# Shaping a nanobody to an MmcQ/YjbR family protein

Loops rich in polar and charged side chains pose an awkward chemical problem: water already serves them well, so a binder must replace each displaced water with a well-placed partner. The site considered here, on an MmcQ/YjbR family DNA-binding protein from Nakamurella leprariae, mixes such loops with strand residues and some nonpolar surface.

Target sequence: MHATAARRATELLDVTRSFPFGPDTEAFKVRERIFLMTGRLTGSPILTMKCDPLQGESLRAELAVITPGHHMNKRHWISVAAGPGVTAELIDELVTDAYLLVVGALPRARRPALPDELARLVRRPGS

Starting nanobody: EVQLVESGGGLVQAGGSLRLSCVASGIDVSDNAFAWYRQPPGNERDWVATISEDGIKYADSVKGRFTVSRDNAKNTLYLQMNSLEPEDTATYYCWDADDDIWGQGTLVTVSS

Predicted starting complex, target first:
């Protein structure tokens, strides 16, 4: 689960990695903004990532393994545990969506030069 | 608008204590993860401690000497610093990790 998320995150433009909360939690950033963290809850791997609040509510209603963001703001972040319905395709989608949310919140001059298909998906105001 | 304002810094003798405050506005301190950082003169910012719903973590260099807490009624984070050493001299910052917002910092100077 961590490896899938990390692979997708590092395929995205201008992603950096660091440990801003100490050695046990890795953060993935674009323009110094965190969009994804890999960590553990009670010894089990979790992903924590930025999410649109309405999408987050919908995901949590559908999948028991998706919960409000561990350690983070419960409205704007989700956590994903391993379990039923957590496919590599879902992880790739969620990681991509988290990245685009953060990019969309940046001023246009600060945004990475995204490929057209990703640029069209940027959902946050930023013009 | 989220804002963080640190206070409580000053000059203290080695072995002394100080309590730093970080007053938040535009967000509830109970909702986000926060960290304390410090920047020694001429050096990079170093992680000190993190407080979140899942608990509190400390850097090895401050364990047993520093305590992080929050007071939700005052919307304030605290860093209690005991047994201060000259190497603790730094500008101390609080950080809202969710919003990537930093305070302006408060200077702590520990004299030998």
């Amino acid at each position: 689960m961590h490896a899938t998320a990390a692979r997708r995150a590092t395929e995205l433009l201008d992603v950096t990695r660091s440990f801003p909360f100490g050695p046990d939690t890795e953060a993935f950033k674009v323009r110094e903004r965190i969009f994804l963290m890999t960590g553990r809850l009670t010894g089990s791997p979790i992903l924590t990532m930025k999410c649109d609040p309405l999408q987050g509510e919908s995901l949590r209603a559908e999948l028991a393994v998706i919960t409000p963001g561990h350690h983070m703001n419960k409205r704007h972040w989700i956590s994903v545990a391993a379990g039923p319905g957590v496919t590599a395709e879902l992880i790739d989608e969620l990681v991509t969506d988290a990245y685009l949310l953060v990019v969309g919140a940046l001023p246009r001059a600060r945004r990475p030069a995204l490929p057209d298909e990703l640029a069209r998906l940027v959902r946050r105001p930023g013009s | 608008e989220v804002q963080l304002v640190e206070s409580g810094g000053g000059l203290v003798q080695a072995g002394g204590s100080l309590r730093l405050s970080c007053v938040a506005s535009g967000i509830d301190v109970s909702d986000n993860a926060f960290a304390w950082y410090r920047q020694p003169p001429g050096n990079e910012r170093d992680w000190v401690a993190t407080i979140s719903e899942d608990g509190i973590k400390y850097a090895d260099s401050v364990k047993g000497r520093f305590t992080v807490s929050r007071d939700n009624a005052k919307n304030t984070l605290y860093l209690q610093m005991n047994s201060l050493e000259p190497e603790d001299t730094a500008t101390y910052y609080c950080w809202d990790a969710d919003d990537d917002i930093w305070g302006q910092g408060t200077l702590v100077t520990v004299s030998s």

All structures were modeled, so every effect on binding described here is a prediction and not a measurement. Numbering is sequential along each chain, with no antibody scheme applied. Each variant was built on the current lead and compared with it, and its substitutions were kept only if it became the lead.

## Variant 1: S52Y, D54H, G55R

The starting nanobody could not be placed reliably on the target, so these CDR2 residues had no assignable contacts. Enlarging all three was expected to hurt binding. The placement stayed uncertain, leaving no structural explanation.

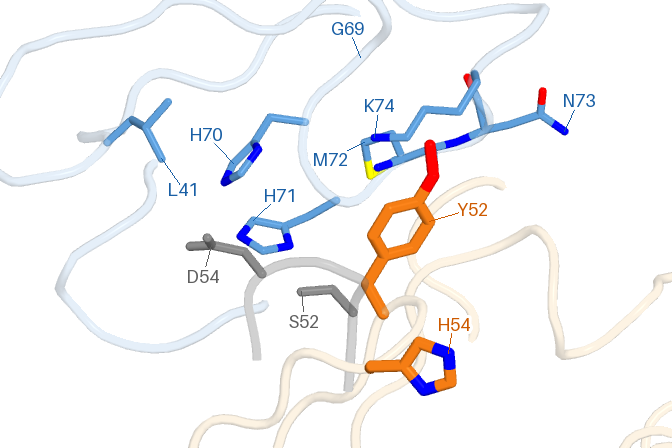
Binder substitutions S52Y and D54H beside target residues G69 to K74, with old side chains gray, new ones orange and the target blue. These views use one predicted model apiece and draw its polar contacts as dashes; only those that persist from model to model count as bonds in the text.

## Variant 2: D31E, N32Q

Two CDR1 side chains, also without known partners, each gained a methylene. This was expected to hurt, and the model again offered no dependable contacts to interpret.

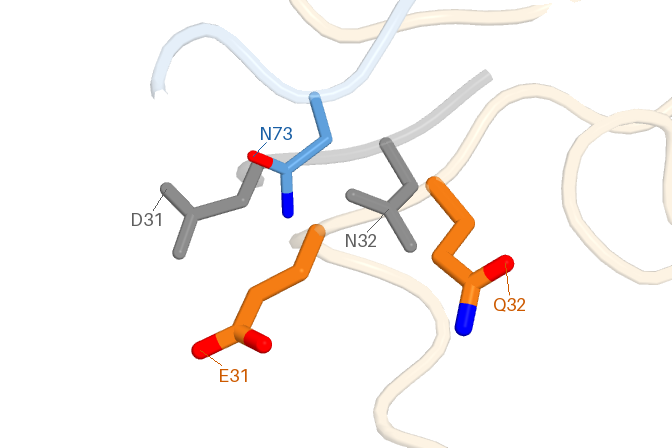
Binder substitutions D31E and N32Q near target N73.

## Variant 3: E53D, G55Q, D98W

Two CDR2 changes accompanied a tryptophan in CDR3, all at positions with undefined contacts. The set was expected to hurt. With the complex still unresolved, no single substitution could be blamed.

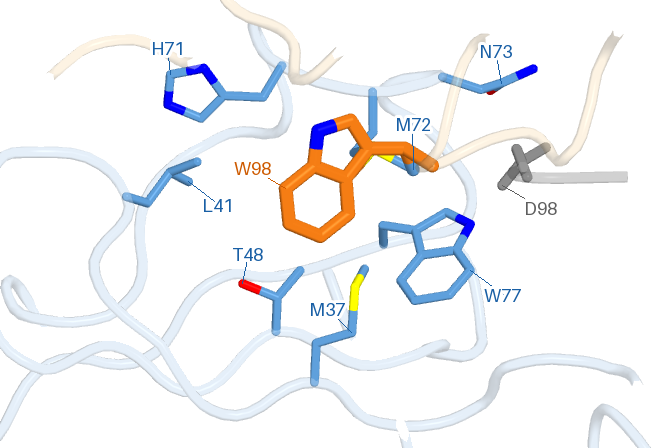
Binder substitution D98W with target residues including M72, N73 and W77.

## Variant 4: G55Y, D98L, D100Q

Tyrosine entered CDR2 while CDR3 gave up two acids, none of the old residues having an established partner. Binding was expected to stay about the same. The docking remained ambiguous, and the starting design remained the lead.

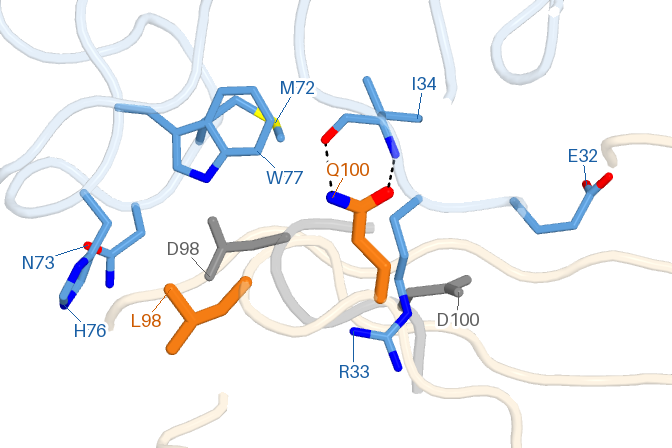
Binder substitutions D98L and D100Q with target residues including R33, N73 and W77.

## Variant 5: E53P

Proline replaced a CDR2 glutamate whose surroundings were likewise undefined. The substitution was expected to help, and this variant became the current lead.

A credible binding mode now emerged, although P53 only grazed target H71, M72 and K74. Proline restricts backbone rotation, so it may have held CDR2 in a shape that presented its neighbors to the target. Removing the charge could also have contributed.

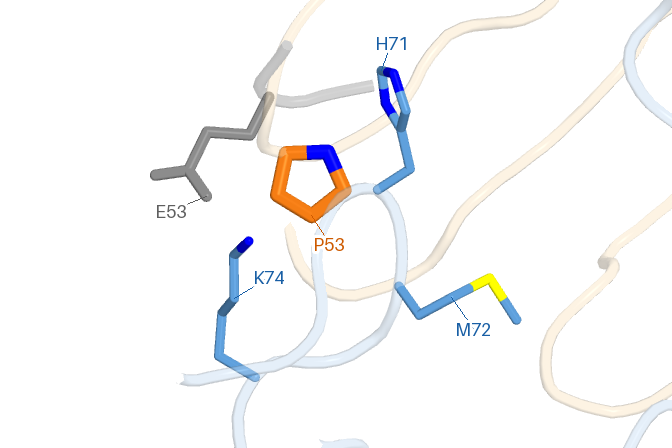
Binder substitution E53P beside target H71, M72 and K74.

## Variant 6: D98S

In the current lead, binder D98 hydrogen-bonded to target W77 and the backbone of target N73. Serine here was expected to hurt badly. The model lost its defined orientation, perhaps because a short, neutral hydroxyl could not bridge those partners as a carboxylate had.

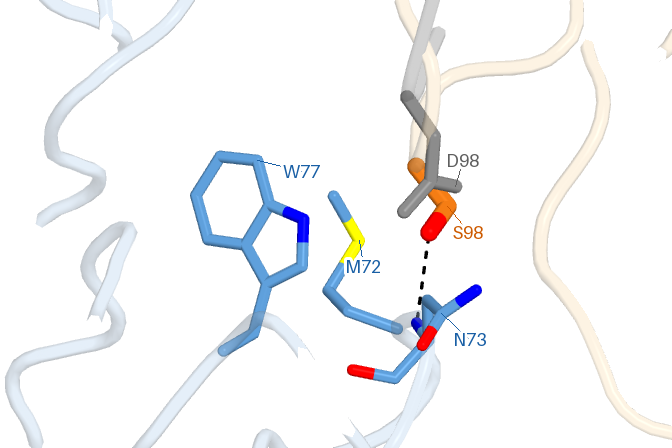
Binder substitution D98S near target M72, N73 and W77.

## Variant 7: K57R, W95Y

Binder K57 had no consistent partner, whereas W95 lay against target P20, F21 and I34. Changing both was expected to hurt, and the placement became unreliable. Tyrosine probably covered this nonpolar patch less fully than tryptophan, though the arginine's effect was not separated out.

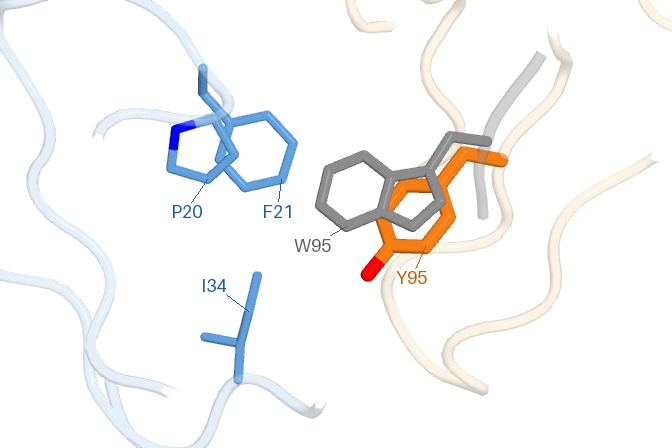
Binder substitution W95Y beside target P20, F21 and I34.

## Variant 8: A33S

Binder A33 in CDR1 made only glancing contact with target H71 and M72. Adding a hydroxyl was expected to hurt, and no trustworthy complex remained. A plausible reason was that a polar group near methionine would shed water without finding a replacement partner.

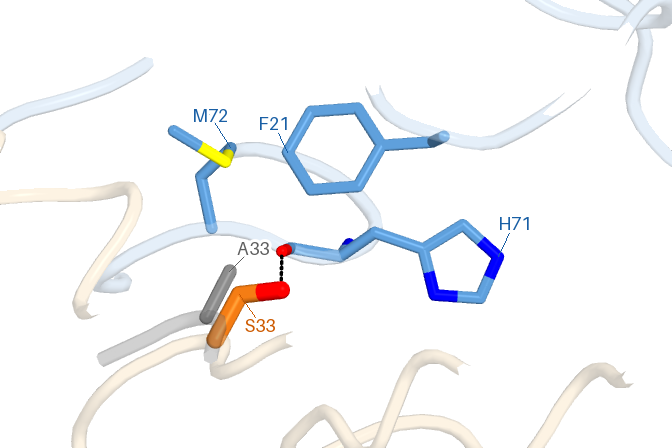
Binder substitution A33S near target F21, H71 and M72.

## Variant 9: A33S, T50I, S52G

The same serine was combined with two CDR2 changes. Binder T50 had rested on target F21, and S52 had both contacted and hydrogen-bonded to target H71. The combination was expected to hurt severely.

The binding mode dissolved. Glycine removed the hydroxyl that had engaged the histidine and may have loosened the loop, but isoleucine's branched bulk could have shared responsibility.

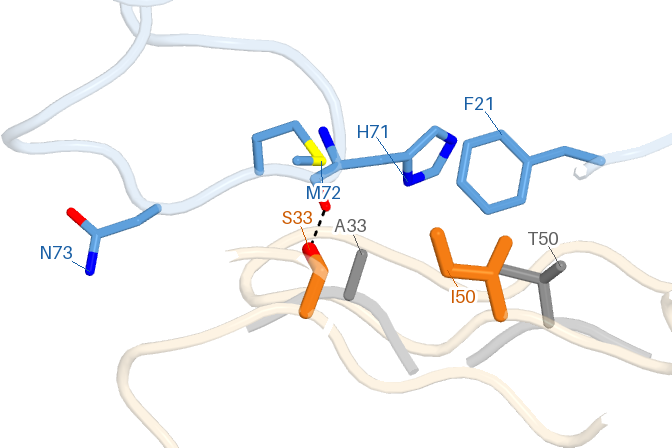
Binder substitutions A33S and T50I with target F21, H71, M72 and N73.

## Variant 10: D54S

Binder D54 nestled against target H70 and H71, hydrogen-bonded to the H71 backbone and formed a salt bridge with target K74. Serine was expected to hurt greatly, and the nanobody could no longer be positioned with confidence. Losing the charge that complemented the lysine was a likely cause.

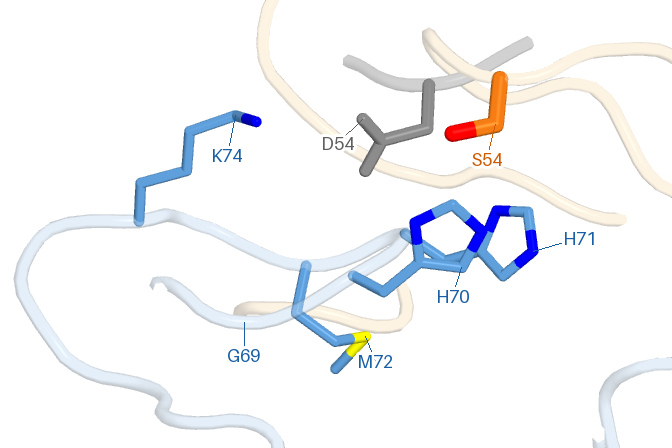
Binder substitution D54S near target H70, H71 and K74.

## Variant 11: D98N

Asparagine kept the size of binder D98, the partner of target W77 and the N73 backbone, while neutralizing it. Even this was expected to hurt badly, and the docking became uncertain. Together with D98S, the result suggested that this binding mode relied on the carboxylate, a charged and strong hydrogen-bond acceptor.

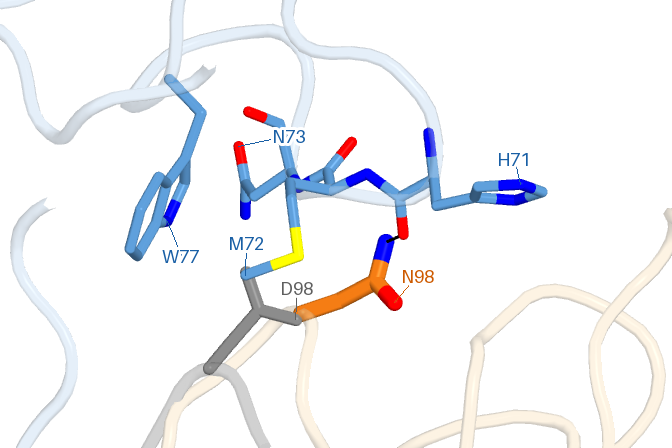
Binder substitution D98N with target H71, M72, N73 and W77.

## Variant 12: D100S

Binder D100 in CDR3 sat against target E32 and R33. Replacing it with serine was expected to help, making this variant the current lead.

S100 stayed against target R33 and hydrogen-bonded to the backbone of target E32, while the backbone of binder D99 gained a hydrogen bond to R33. Removing an acid beside a glutamate probably eased repulsion and let the loop settle.

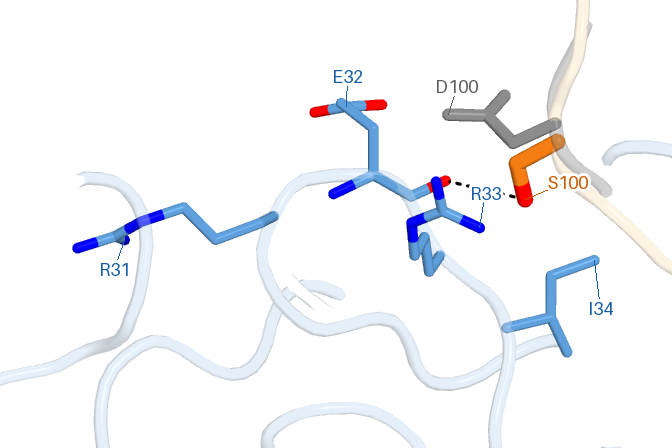
Binder substitution D100S beside target residues R31 to I34.

## Variant 13: D99Y

Binder D99 engaged target R33 through its backbone. Tyrosine was expected to make little difference and was not kept.

Y99 merely brushed the arginine. The backbone of binder D98 took over that hydrogen bond, but D98 released target N73, which instead met the backbone of binder D31. These and other small shifts seemed to cancel.

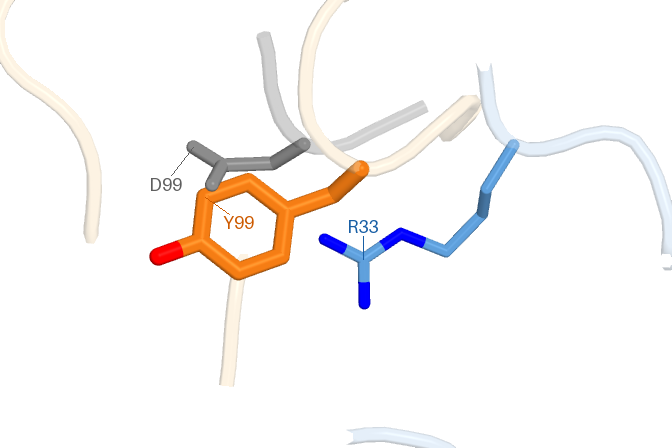
Binder substitution D99Y near target R33.

## Variant 14: D31W, N32S, A35V

Binder D31 lightly contacted target M72 and N73, N32 hydrogen-bonded to N73, and A35 just reached target F21. The three substitutions were expected to hurt.

V35 made fuller contact with the phenylalanine, but W31 remained peripheral and S32 failed to keep the hydrogen bond. Binder W47 also left target P20, and D99 lost its bond to target R33. The added packing apparently did not offset these losses.

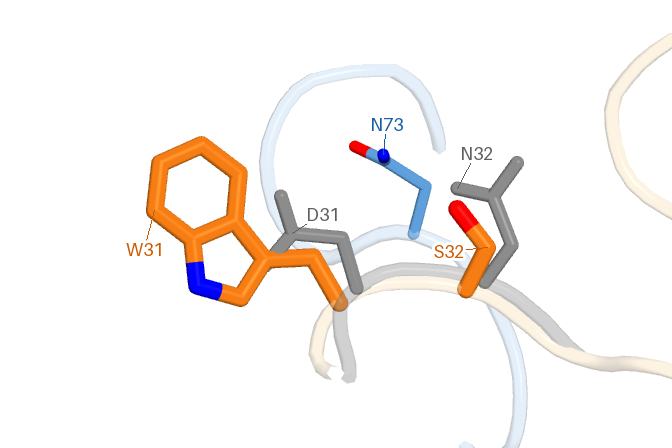
Binder substitutions D31W and N32S near target N73.

## Variant 15: D54E

Glutamate lengthened binder D54, which engaged target H70, H71 and K74, without changing its charge. This was expected to hurt.

The contacts did not explain the result: E54 kept the old interactions and added a hydrogen bond to target H71. The longer side chain may have been strained or costlier to immobilize.

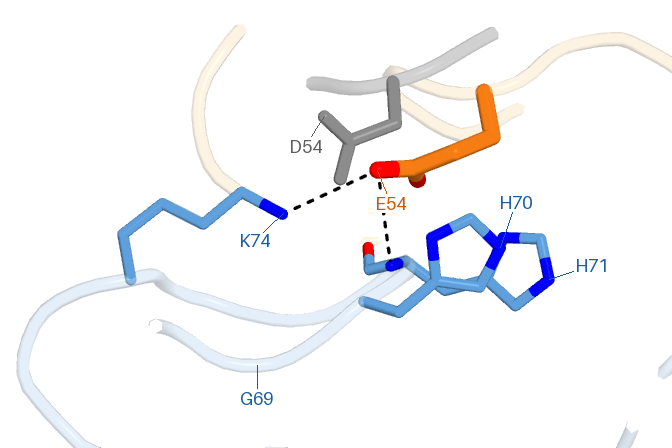
Binder substitution D54E with target G69, H70, H71 and K74.

## Variant 16: D98E, D99E

Both CDR3 aspartates were lengthened. Binder D98 had contacted target M72 and N73, with hydrogen bonds to the N73 backbone and W77, while the D99 backbone had bonded to target R33. The pair was expected to help and was carried into a new lead.

E98 kept its bond to target W77, added one to target H76 and reached target K50 to form a salt bridge. E99 only skimmed R33. The longer reach at position 98 was the likelier source of the gain, although neither substitution was tested alone.

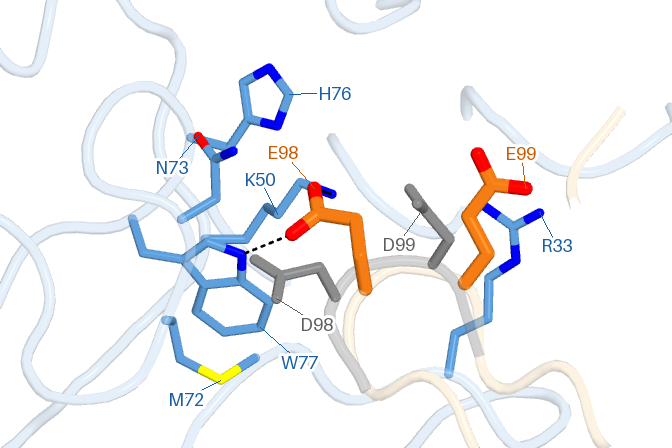
Binder substitutions D98E and D99E with target residues including R33, K50, H76 and W77.

## Variant 17: D31E, D54E, G55W

Binder D31 lay at the edge of target M72 and N73, D54 held target H70, H71 and K74, and G55 scarcely met H71. Enlarging all three was expected to hurt considerably.

W55 hydrogen-bonded to both histidines, E54 retained its salt bridge, and E99 gained one with target R33. However, binder E98 lost target K50 and H76 and turned toward N73. New contacts in CDR2 may have come at the expense of a better arrangement in CDR3.

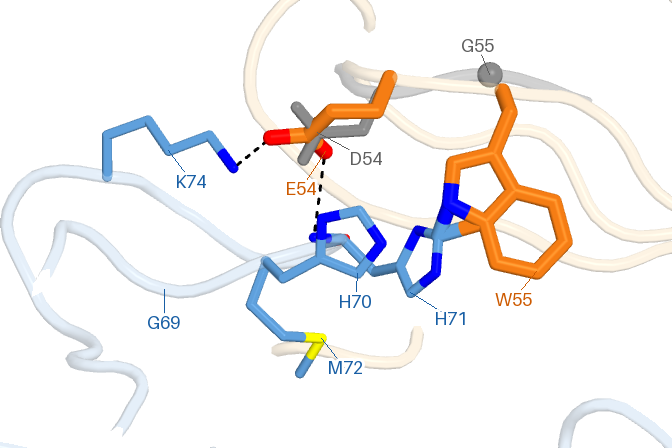
Binder substitutions D54E and G55W beside target residues including H70, H71 and K74.

## Variant 18: D31E

Here binder D31, with its faint contacts to target M72 and N73, was changed alone. The substitution was expected to hurt.

E31 gained nothing locally. Binder E98 again traded its salt bridge with target K50 for contact with N73, while A33 and A97 slipped off target F21 and M72, respectively. The cost therefore seemed to be indirect.

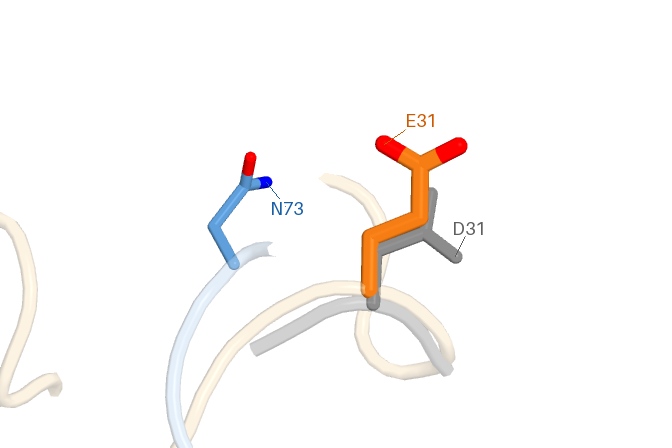
Binder substitution D31E near target N73.

## Variant 19: D31E, A33L, K57G

The same change at peripheral D31 was joined by two others. In the current lead, binder A33 touched target F21, and K57 formed a salt bridge with target D24. The combination was expected to help, and it became the lead.

L33 spanned target F21 and M72, and binder P53 settled against target H71. E31 stayed marginal, G57 had no lasting partner, and binder Y37, T50 and W95 lost some packing around target P20 and F21. Leucine filling a nonpolar gap was an attractive explanation, consistent with the serine result there, but K57G may also have contributed. D31E had been unfavorable alone and could simply have been tolerated.

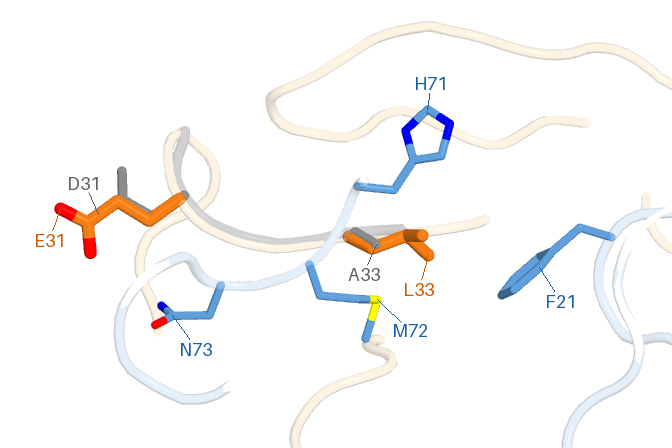
Binder substitutions A33L and D31E with target F21, H71, M72 and N73.

## What the target asks of a binder

The best design overall was variant 19, carrying D31E, A33L, E53P, K57G, D98E, D99E and D100S. It was predicted to bind far better than the starting nanobody, with a confidently modeled interface.

Final nanobody: EVQLVESGGGLVQAGGSLRLSCVASGIDVSENLFAWYRQPPGNERDWVATISPDGIGYADSVKGRFTVSRDNAKNTLYLQMNSLEPEDTATYYCWDAEESIWGQGTLVTVSS

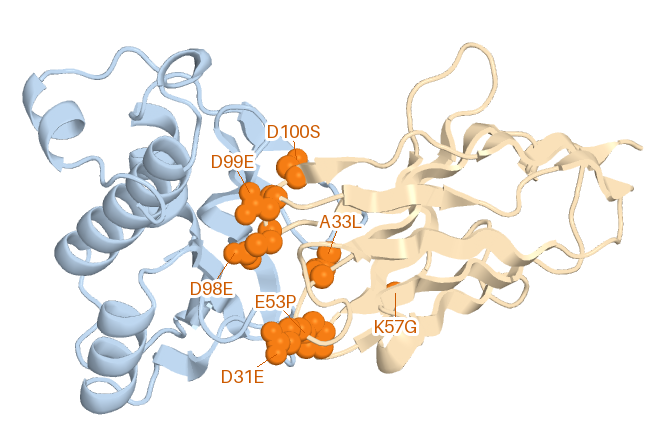
The final complex, with the target pale blue, the binder pale orange and side chains that differ from the start as orange spheres.

The predictions favored nonpolar cover for target P20, F21, I34 and M72, supplied by binder L33, W95 and framework W47, with Y37 hydrogen-bonding to the P20 backbone. Along the target loop from H70 to K74, they favored compact side chains: binder S52 to bond with H71, P53 probably to shape CDR2, D54 to pair with K74, and N32 to bond with N73.

In CDR3, they favored an acid at position 98, with glutamate long enough to reach target K50 as well as H76 and W77. Binder E99 paired with target R33 in the final model, although that position had tolerated tyrosine. Position 100 suited a small, neutral hydroxyl beside target E32.

The predictions argued against neutralizing binder position 98, replacing D54 even with glutamate, or putting serine at position 33. Larger residues at position 55 never appeared in an improved variant, though they were tried only in combinations. Extra contacts were also a poor bargain when the salt bridge between binder E98 and target K50 was lost along the way.